# Substitutions in a minibinder for a Chloroflexota protein

An exposed tryptophan, one helical turn from another, marked the site studied on a lysidine-tRNA(Ile) synthetase C-terminal domain-containing protein from Chloroflexota. The starting binder had 64 residues in three helices. All structures and effects on binding described here were predicted by computation, not measured.

Target, possibly a single domain: MPLPGEVAIPGTPWIARAELLTGALMEEVKTALRRADWPEVWRLLANSRYVVYVDAQGIDTCLQVRTRRPGDRIQPLGMTHEKKVQDILVDYHIARSEREFIPLFFSASHCIWLAGICLDERVRLTRNTEHVARLSIIPKAP

Starting binder: SEDERMNEFMEKAIEEYEKLRKIIDEIDDEDLRRRLIDEINDAMLYLMNLSIGQFLRFMKELEQ

Backbone model:
């Protein structure tokens, strides 16, 4: 999946999408981030279970999006080391039937988003973020 | 909906933050006042990176 771009995820109800913030919105977000003006960042960015905003610096211009495989890992927000995706799903009591459909977003071999469940620590928005990507999952048409 | 619960929580969090800012604004020591604001803003910016799934799990645990 190119950035920007979208791809239908085989065997799931989801289309994955990635966009770069540009123009006035990017400048407003960058200004608010520099001040850690979190109420303004919240108002500027429309978050949901299906959407996340990430620091685009250091992610690839092409992302892989797929479902989980044995041994997949992500570094959850607040942790200093990676944790197995399977362990996160167990700890969060995600139903076994749901686990097989959850999209994972990868920059190279690095998982950056377990969609709707866990963001990777290394792509979090900070005061120093200058470029922001919007990652989303969209239901496939009926 | 999960999105609605997250939005309601964040609106409430902003309201409480504004109340806290009014209390901090009454502190005479300008340096202490600035430091408190910076620390709170940094903590909240960090927490805003939580995905909605982590947020809803956390809220469920608090209810117990």
């Amino acid at each position: 999946m190119p950035l920007p771009g979208e791809v239908a995820i085989p065997g799931t109800p989801w289309i994955a999408r990635a966009e770069l913030l540009t123009g006035a919105l990017m400048e407003e977000v960058k200004t608010a981030l520099r001040r850690a003006d979190w109420p303004e960042v919240w108002r500027l960015l429309a978050n949901s279970r299906y959407v996340v905003y990430v620091d685009a610096q250091g992610i690839d211009t092409c992302l892989q999006v797929r479902t989980r495989r044995p041994g997949d890992r992500i570094q959850p927000l607040g942790m200093t080391h990676e944790k197995k995706v399977q362990d996160i799903l167990v700890d969060y009591h995600i139903a076994r039937s749901e686990r097989e459909f959850i999209p994972l977003f990868f920059s190279a071999s690095h998982c950056i988003w377990l969609a709707g469940i866990c963001l990777d620590e290394r792509v979090r928005l900070t005061r120093n973020t200058e470029h922001v990507a919007r990652l989303s999952i969209i239901p496939k048409a009926p | 909906s999960e999105d609605e619960r997250m939005n309601e929580f964040m609106e409430k969090a902003i309201e409480e933050y504004e109340k806290l800012r009014k209390i901090i604004d009454e502190i005479d020591d300008e340096d202490l006042r600035r430091r408190l604001i910076d620390e709170i803003n940094d903590a909240m910016l960090y927490l805003m990176n939580l995905s909605i799934g982590q947020f809803l799990r956390f809220m469920k645990e608090l209810e117990q």

Each step altered the incumbent, the best design so far, and was carried forward only if it ranked higher. Substituted residues are always the binder's, and their contact partners the target's.

## The central helix and its flanks

Step 1 made D42E+G53I. Asp42 had formed a salt bridge with target Arg127, and Gly53 a backbone hydrogen bond with Gly116. The variant ranked lower. Glu42 kept the bridge, but Ile53 lost the hydrogen bond, suggesting that a branched side chain hindered close backbone approach.

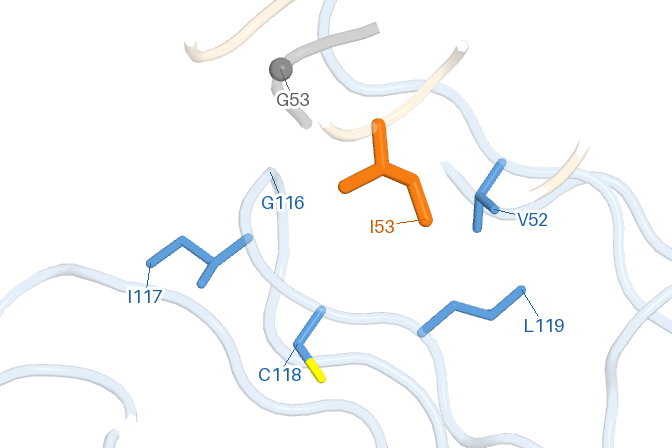
G53I near target Gly116, Ile117 and Cys118, with the old binder laid onto the new pose (old side chain gray, new orange, target blue). These views use one predicted model apiece and draw its polar contacts as dashes; the description keeps to bonds found in a majority of the models.

Step 2, D38S+M48A+R57Y, replaced residues that had respectively grazed target Arg127, nestled among Trp38, Val41 and Trp42, and touched Tyr92. It was predicted to be deleterious. Tyr57 added contact with Asp91, but Ala48 reached neither tryptophan, a plausible cost in hydrophobic packing.

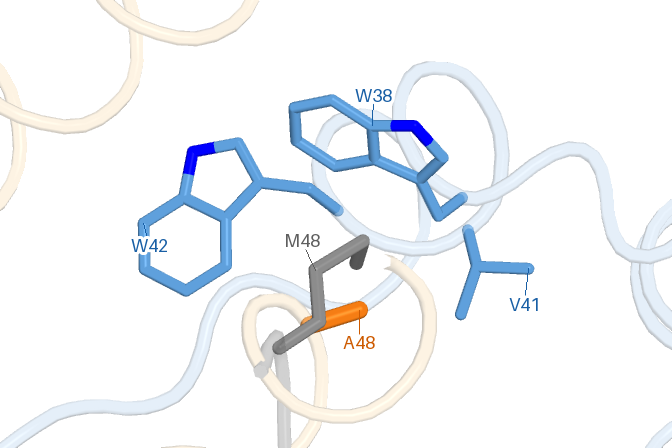
M48A beside target Trp38, Val41 and Trp42.

Step 3 introduced L45A+N49Y. Leu45 had touched target Leu33, Ala36 and Thr126, while Asn49 lay against Leu77 and Arg124 and hydrogen-bonded to the Leu125 backbone. The variant ranked far lower. Ala45 touched only Trp38, Tyr49 reached additionally to target Val52, Tyr53 and Leu119, and the binder shifted, perhaps to accommodate the ring.

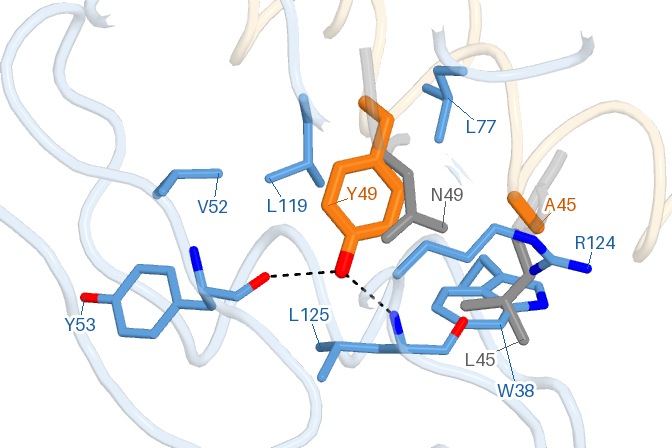
L45A+N49Y with target Trp38, Leu77, Leu119 and Leu125.

In step 4, E2R+M10L+N41D altered a salt bridge to target Arg49, packing against both tryptophans, and a contact with Ala36, respectively. It was predicted to be neutral. Arg2 faced a like charge and Leu10 touched only Trp42, but Asp41 hydrogen-bonded to Trp38 and paired with Arg127, possibly compensating.

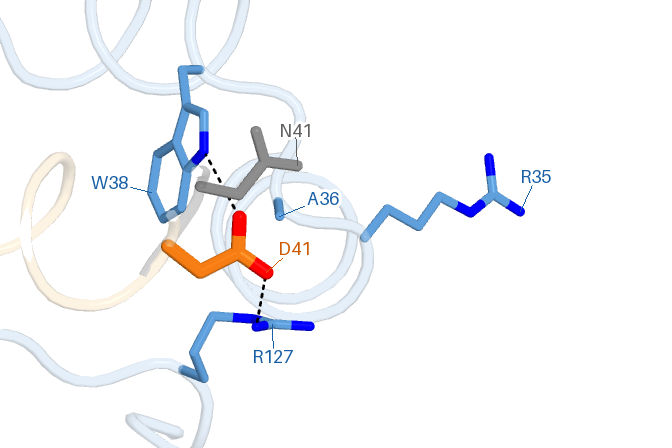
N41D near target Ala36, Trp38 and Arg127.

Step 5 tested E2D+D3L+M6L. Glu2 had paired with target Arg49, Asp3 had touched Ser48 and hydrogen-bonded to the Arg49 backbone, and Met6 had met Trp42. The variant underperformed in silico. The salt bridge and packing survived, but leucine could not supply Asp3's hydrogen bond, and binder Gly53 lost its own; either loss may have mattered.

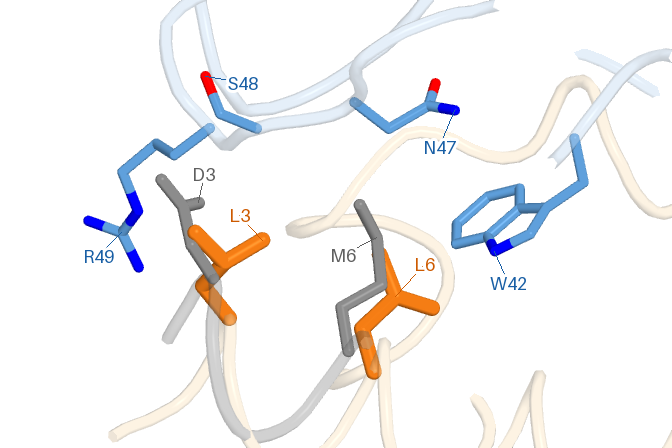
D3L+M6L beside target Trp42, Ser48 and Arg49.

Step 6 made M44V+L45V+S51F. Met44 had touched target Trp38, Leu45 the patch around Thr126, and Ser51 had hydrogen-bonded to the Ile117 and Cys118 backbone. Binding was predicted to be much weaker. The valines stayed in contact, but Phe51 moved to Trp42 as the binder shifted, suggesting that the serine's niche could not hold a ring.

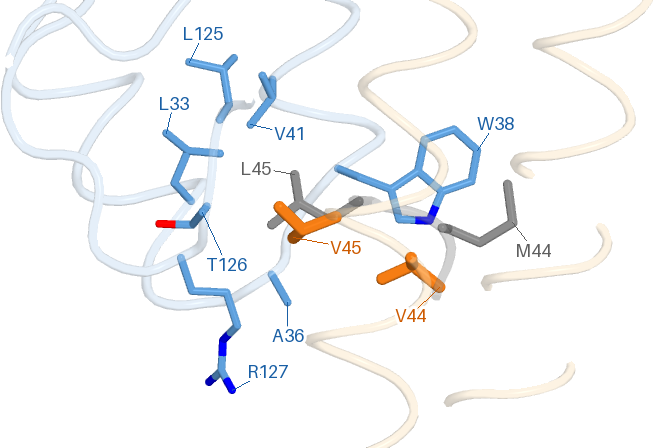
M44V+L45V with target Ala36, Trp38, Thr126 and Arg127.

## The tryptophan pair and the target's Leu77 loop

Step 7 introduced M48Q+Q54S. Met48 had lain against the tryptophans, and Gln54 against target Tyr92 and Cys118. The variant ranked far lower. Both replacements gained hydrogen bonds, but Gln48 lost Trp38 and Ser54 lost Cys118. The new polar contacts apparently did not repay the lost packing.

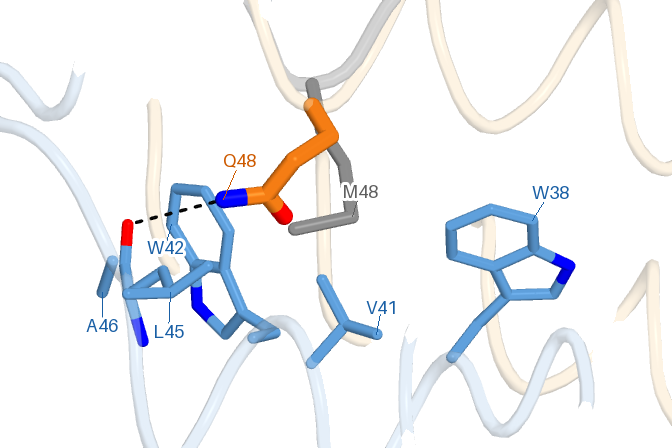
M48Q among target Trp38, Val41, Trp42 and Leu45.

Step 8, Y17R+M48L, replaced the same methionine and a tyrosine resting on target Trp38 and Pro39. The ranking was essentially unchanged. Arg17 kept Trp38, while Leu48 kept Val41 and Trp42, probably preserving enough hydrophobic cover.

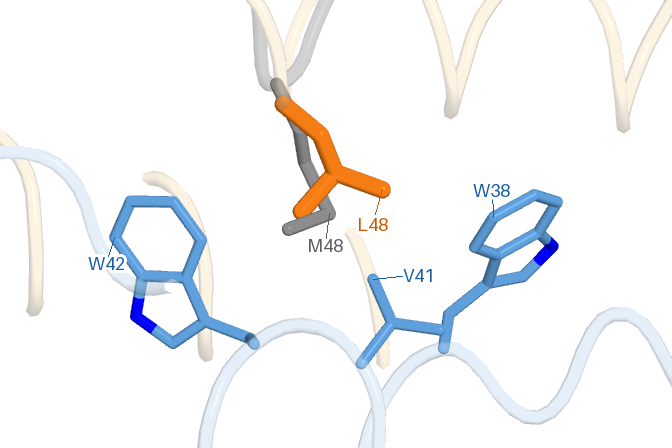
M48L beside target Trp38, Val41 and Trp42.

Step 9 tested Y17R+Y46F. Tyr17 had touched target Trp38 and Pro39; Tyr46 had contacted Leu77 and Arg124 and hydrogen-bonded to Glu121 and the Gly78 backbone. The variant outperformed the incumbent in silico and replaced it. Arg17 kept Trp38, Phe46 touched only Leu77, and binder Asn7 and Asn41 gained hydrogen bonds to the tryptophans. Since Y17R had appeared in a neutral step, Y46F was the likelier contributor, perhaps by avoiding the cost of stripping water from a hydroxyl.

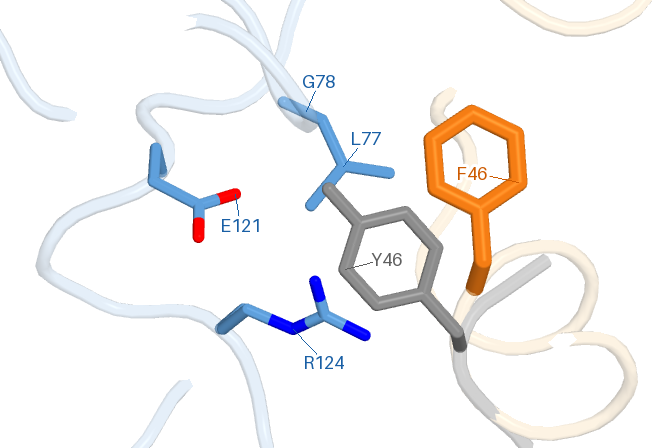
Y46F near target Leu77, Gly78, Glu121 and Arg124.

## The binder's loop and adjoining helices

Step 10 made F46S+L50I+S51D. Phe46 and Leu50 had touched target Leu77, and Ser51 had hydrogen-bonded to Trp113 and the Ile117 backbone. By the model, the variant was far less likely to bind. It could not be placed reliably, so its contacts offered no explanation.

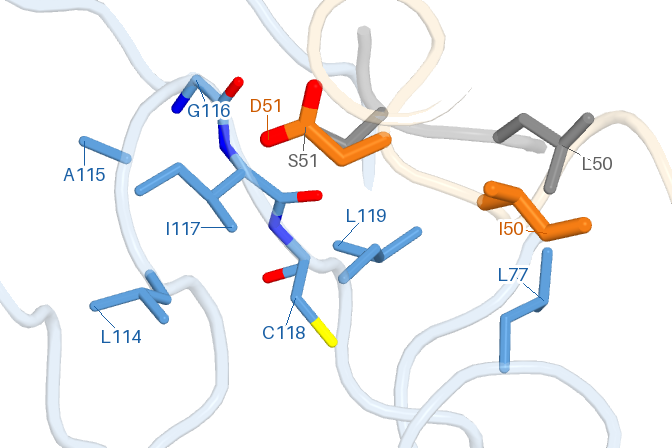
L50I+S51D laid onto the earlier design's pose, near target Leu77, Ile117 and Cys118.

Step 11 introduced N41D+M48L+R57Q. Asn41 had hydrogen-bonded to target Trp38, Met48 had covered the tryptophans, and Arg57 had touched Tyr92 and bonded to the Asp91 backbone. The combination was predicted to be neutral. Gln57 lost the Asp91 bond, but the three positions otherwise kept their partners, consistent with tolerated exchanges.

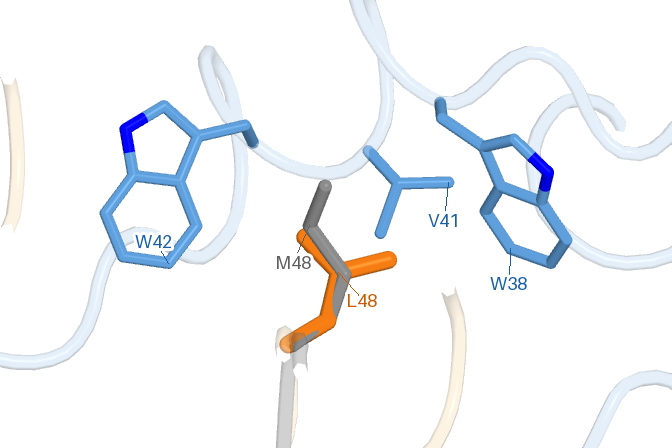
M48L against target Trp38, Val41 and Trp42.

Step 12, G53F+Q54W, changed residues whose backbones had paired with target Gly116 and Ile117. The variant ranked far lower. No dependable arrangement emerged, leaving crowding by the large rings as a conjecture.

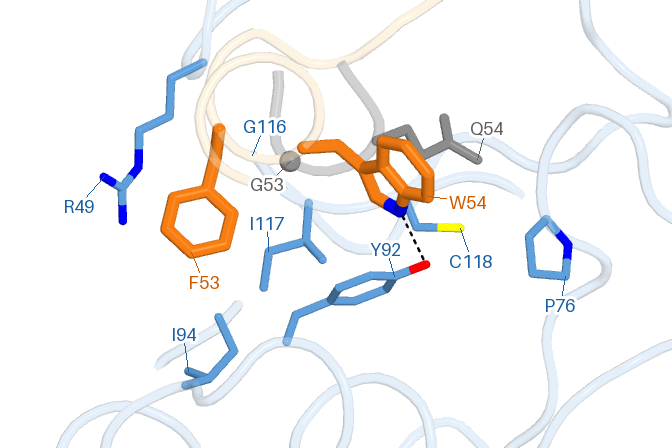
G53F+Q54W with target Tyr92, Gly116, Ile117 and Cys118.

Step 13 tested N7D+L45F+F46Y. Asn7 had hydrogen-bonded to target Trp42, Leu45 had touched Trp38, Leu125 and Thr126, and Phe46 had met Leu77. The set was predicted to be strongly deleterious. Asp7 kept its bond, Phe45 exchanged Leu125 for Leu33 and Arg127, and Tyr46 bonded to Glu121 and Arg124. These contacts did not explain the decline.

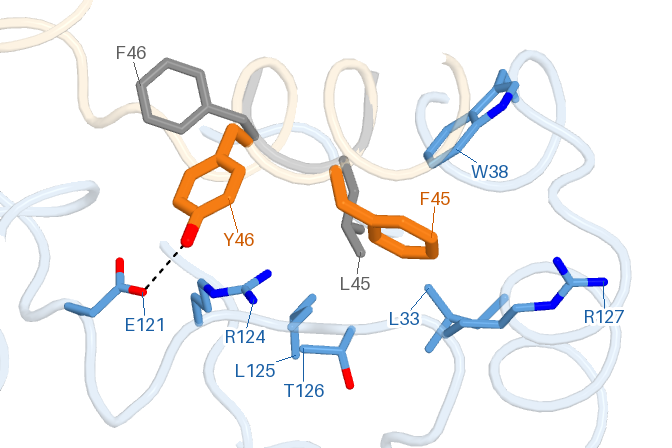
L45F+F46Y near target Leu33, Trp38, Glu121 and Arg124.

In step 14, M48F+Q54S+R57K altered Met48, on the target tryptophans, and Gln54 and Arg57, both on Tyr92. The variant was predicted to bind much more weakly. Phe48 kept its partners, Lys57 lost the Asp91 bond, and Ser54 lost Cys118 and a bond to the Leu119 backbone. Q54S, shared with step 7, was a likely but unisolated cause.

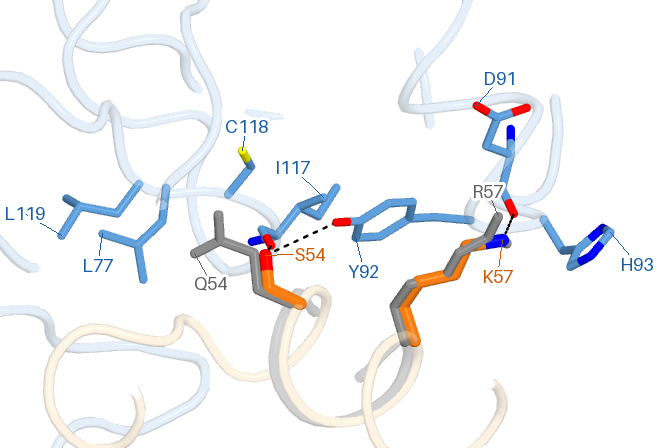
Q54S+R57K with target Asp91, Tyr92, Cys118 and Leu119.

Step 15 made N41D+I52V+R57Q. Asn41 had contacted target Trp38, Ile52 had touched Arg49 and Gly116, and Arg57 had met Asp91 and Tyr92. The variant ranked higher and became the incumbent. Asp41 added Ala36, Val52 settled against Ser48 and Arg49, and Gln57 kept Tyr92. Comparison with step 11 suggested that the smaller valine fitted better, although those variants also differed at position 48.

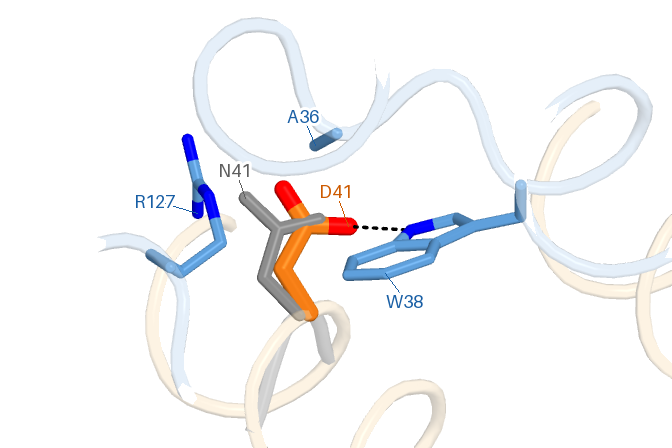
N41D beside target Ala36, Trp38 and Arg127.

## Contacts around the target's Trp42

Step 16 introduced N7D+D41A+Q54E. Asn7 and Asp41 had hydrogen-bonded to target Trp42 and Trp38, and Gln54 to the Ile117 and Leu119 backbone. The variant greatly underperformed in silico. Both tryptophan bonds vanished, while Glu54 kept its contacts and added Leu77. The lost bonds or a partly buried charge could have been responsible.

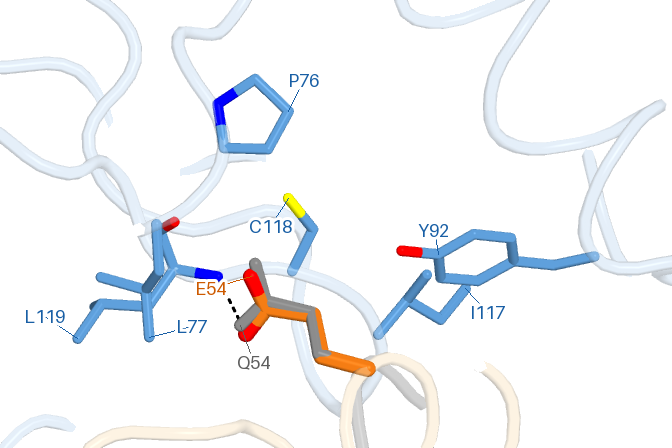
Q54E among target Leu77, Tyr92, Cys118 and Leu119.

Step 17, M10I+M48I+L50M, exchanged residues touching target Trp42, the whole tryptophan patch and Leu77, respectively. It ranked about level with the incumbent. Ile48's packing narrowed to Trp42 while the others kept their partners, suggesting some latitude in hydrophobic shape.

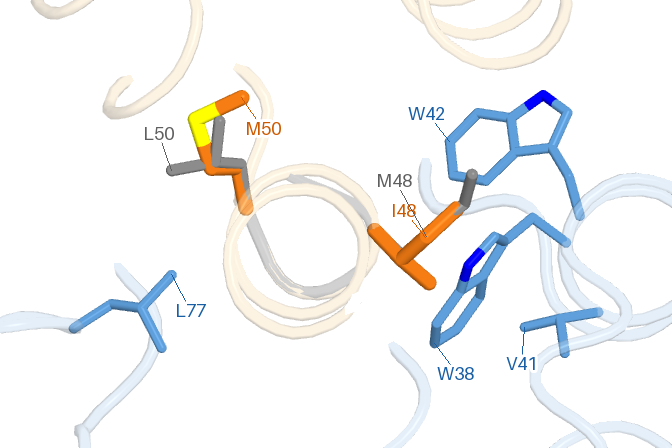
M48I+L50M with target Trp38, Val41, Trp42 and Leu77.

Step 18 tested E2P+M10I+E11N. Glu2 had paired with target Arg49, Met10 had touched Trp42, and Glu11 had no stable partner. The change was predicted to be neutral. Ile10 kept Trp42 and Asn11 brushed it. Pro2 lost the salt bridge, but binder Asp3 took it over, possibly offsetting the loss.

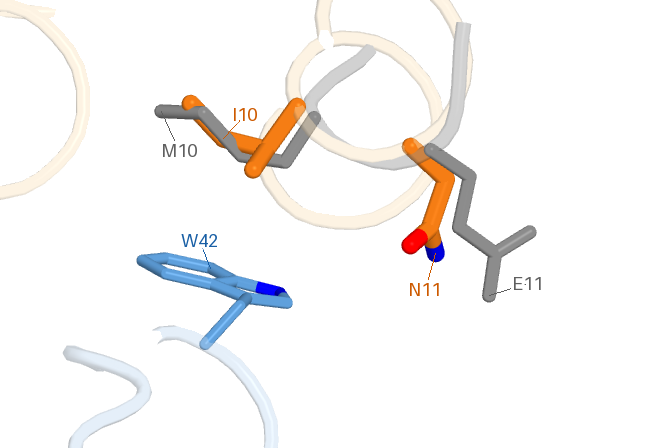
M10I+E11N beside target Trp42.

## The complete interface

The best design came from step 15. It carried Y17R+N41D+Y46F+I52V+R57Q, had a confidently predicted interface and ranked far higher than the start.

Final binder: SEDERMNEFMEKAIEEREKLRKIIDEIDDEDLRRRLIDEIDDAMLFLMNLSVGQFLQFMKELEQ

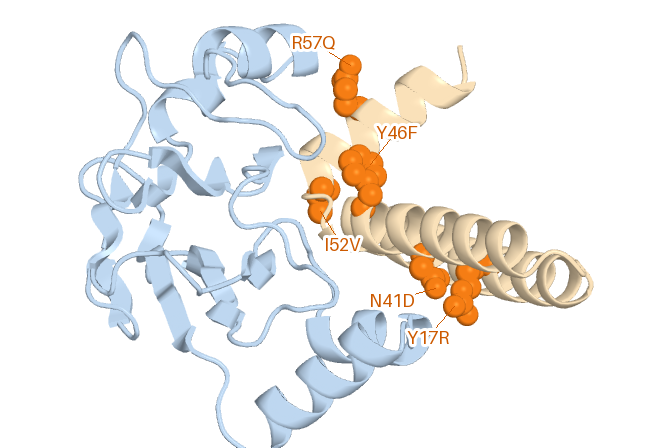
The final complex, with the target pale blue, the binder pale orange and side chains differing from the start as orange spheres.

Because substitutions came in groups, preferences at single positions remain inferences. Around target Trp38 and Trp42, the predictions favored hydrophobic packing from binder Leu45 and a methionine, leucine or isoleucine at 48, edged by hydrogen-bond acceptors: Asn7 and an aspartate or asparagine at 41. Against target Leu77, they favored Phe46 and a nonpolar residue at 50.

Along the target backbone at Gly116 to Leu119 and at Leu125, they favored a close, hydrogen-bonded fit from binder Asn49, Ser51, Gly53 and Gln54, with a compact Val52 alongside. Binder positions 2, 10, 11 and 17 appeared more permissive. The predictions disfavored combinations that put rings at 49, 51, 53 or 54, enlarged Gly53, charged position 51, shortened or charged Gln54, resized Leu45, or made position 48 small or polar.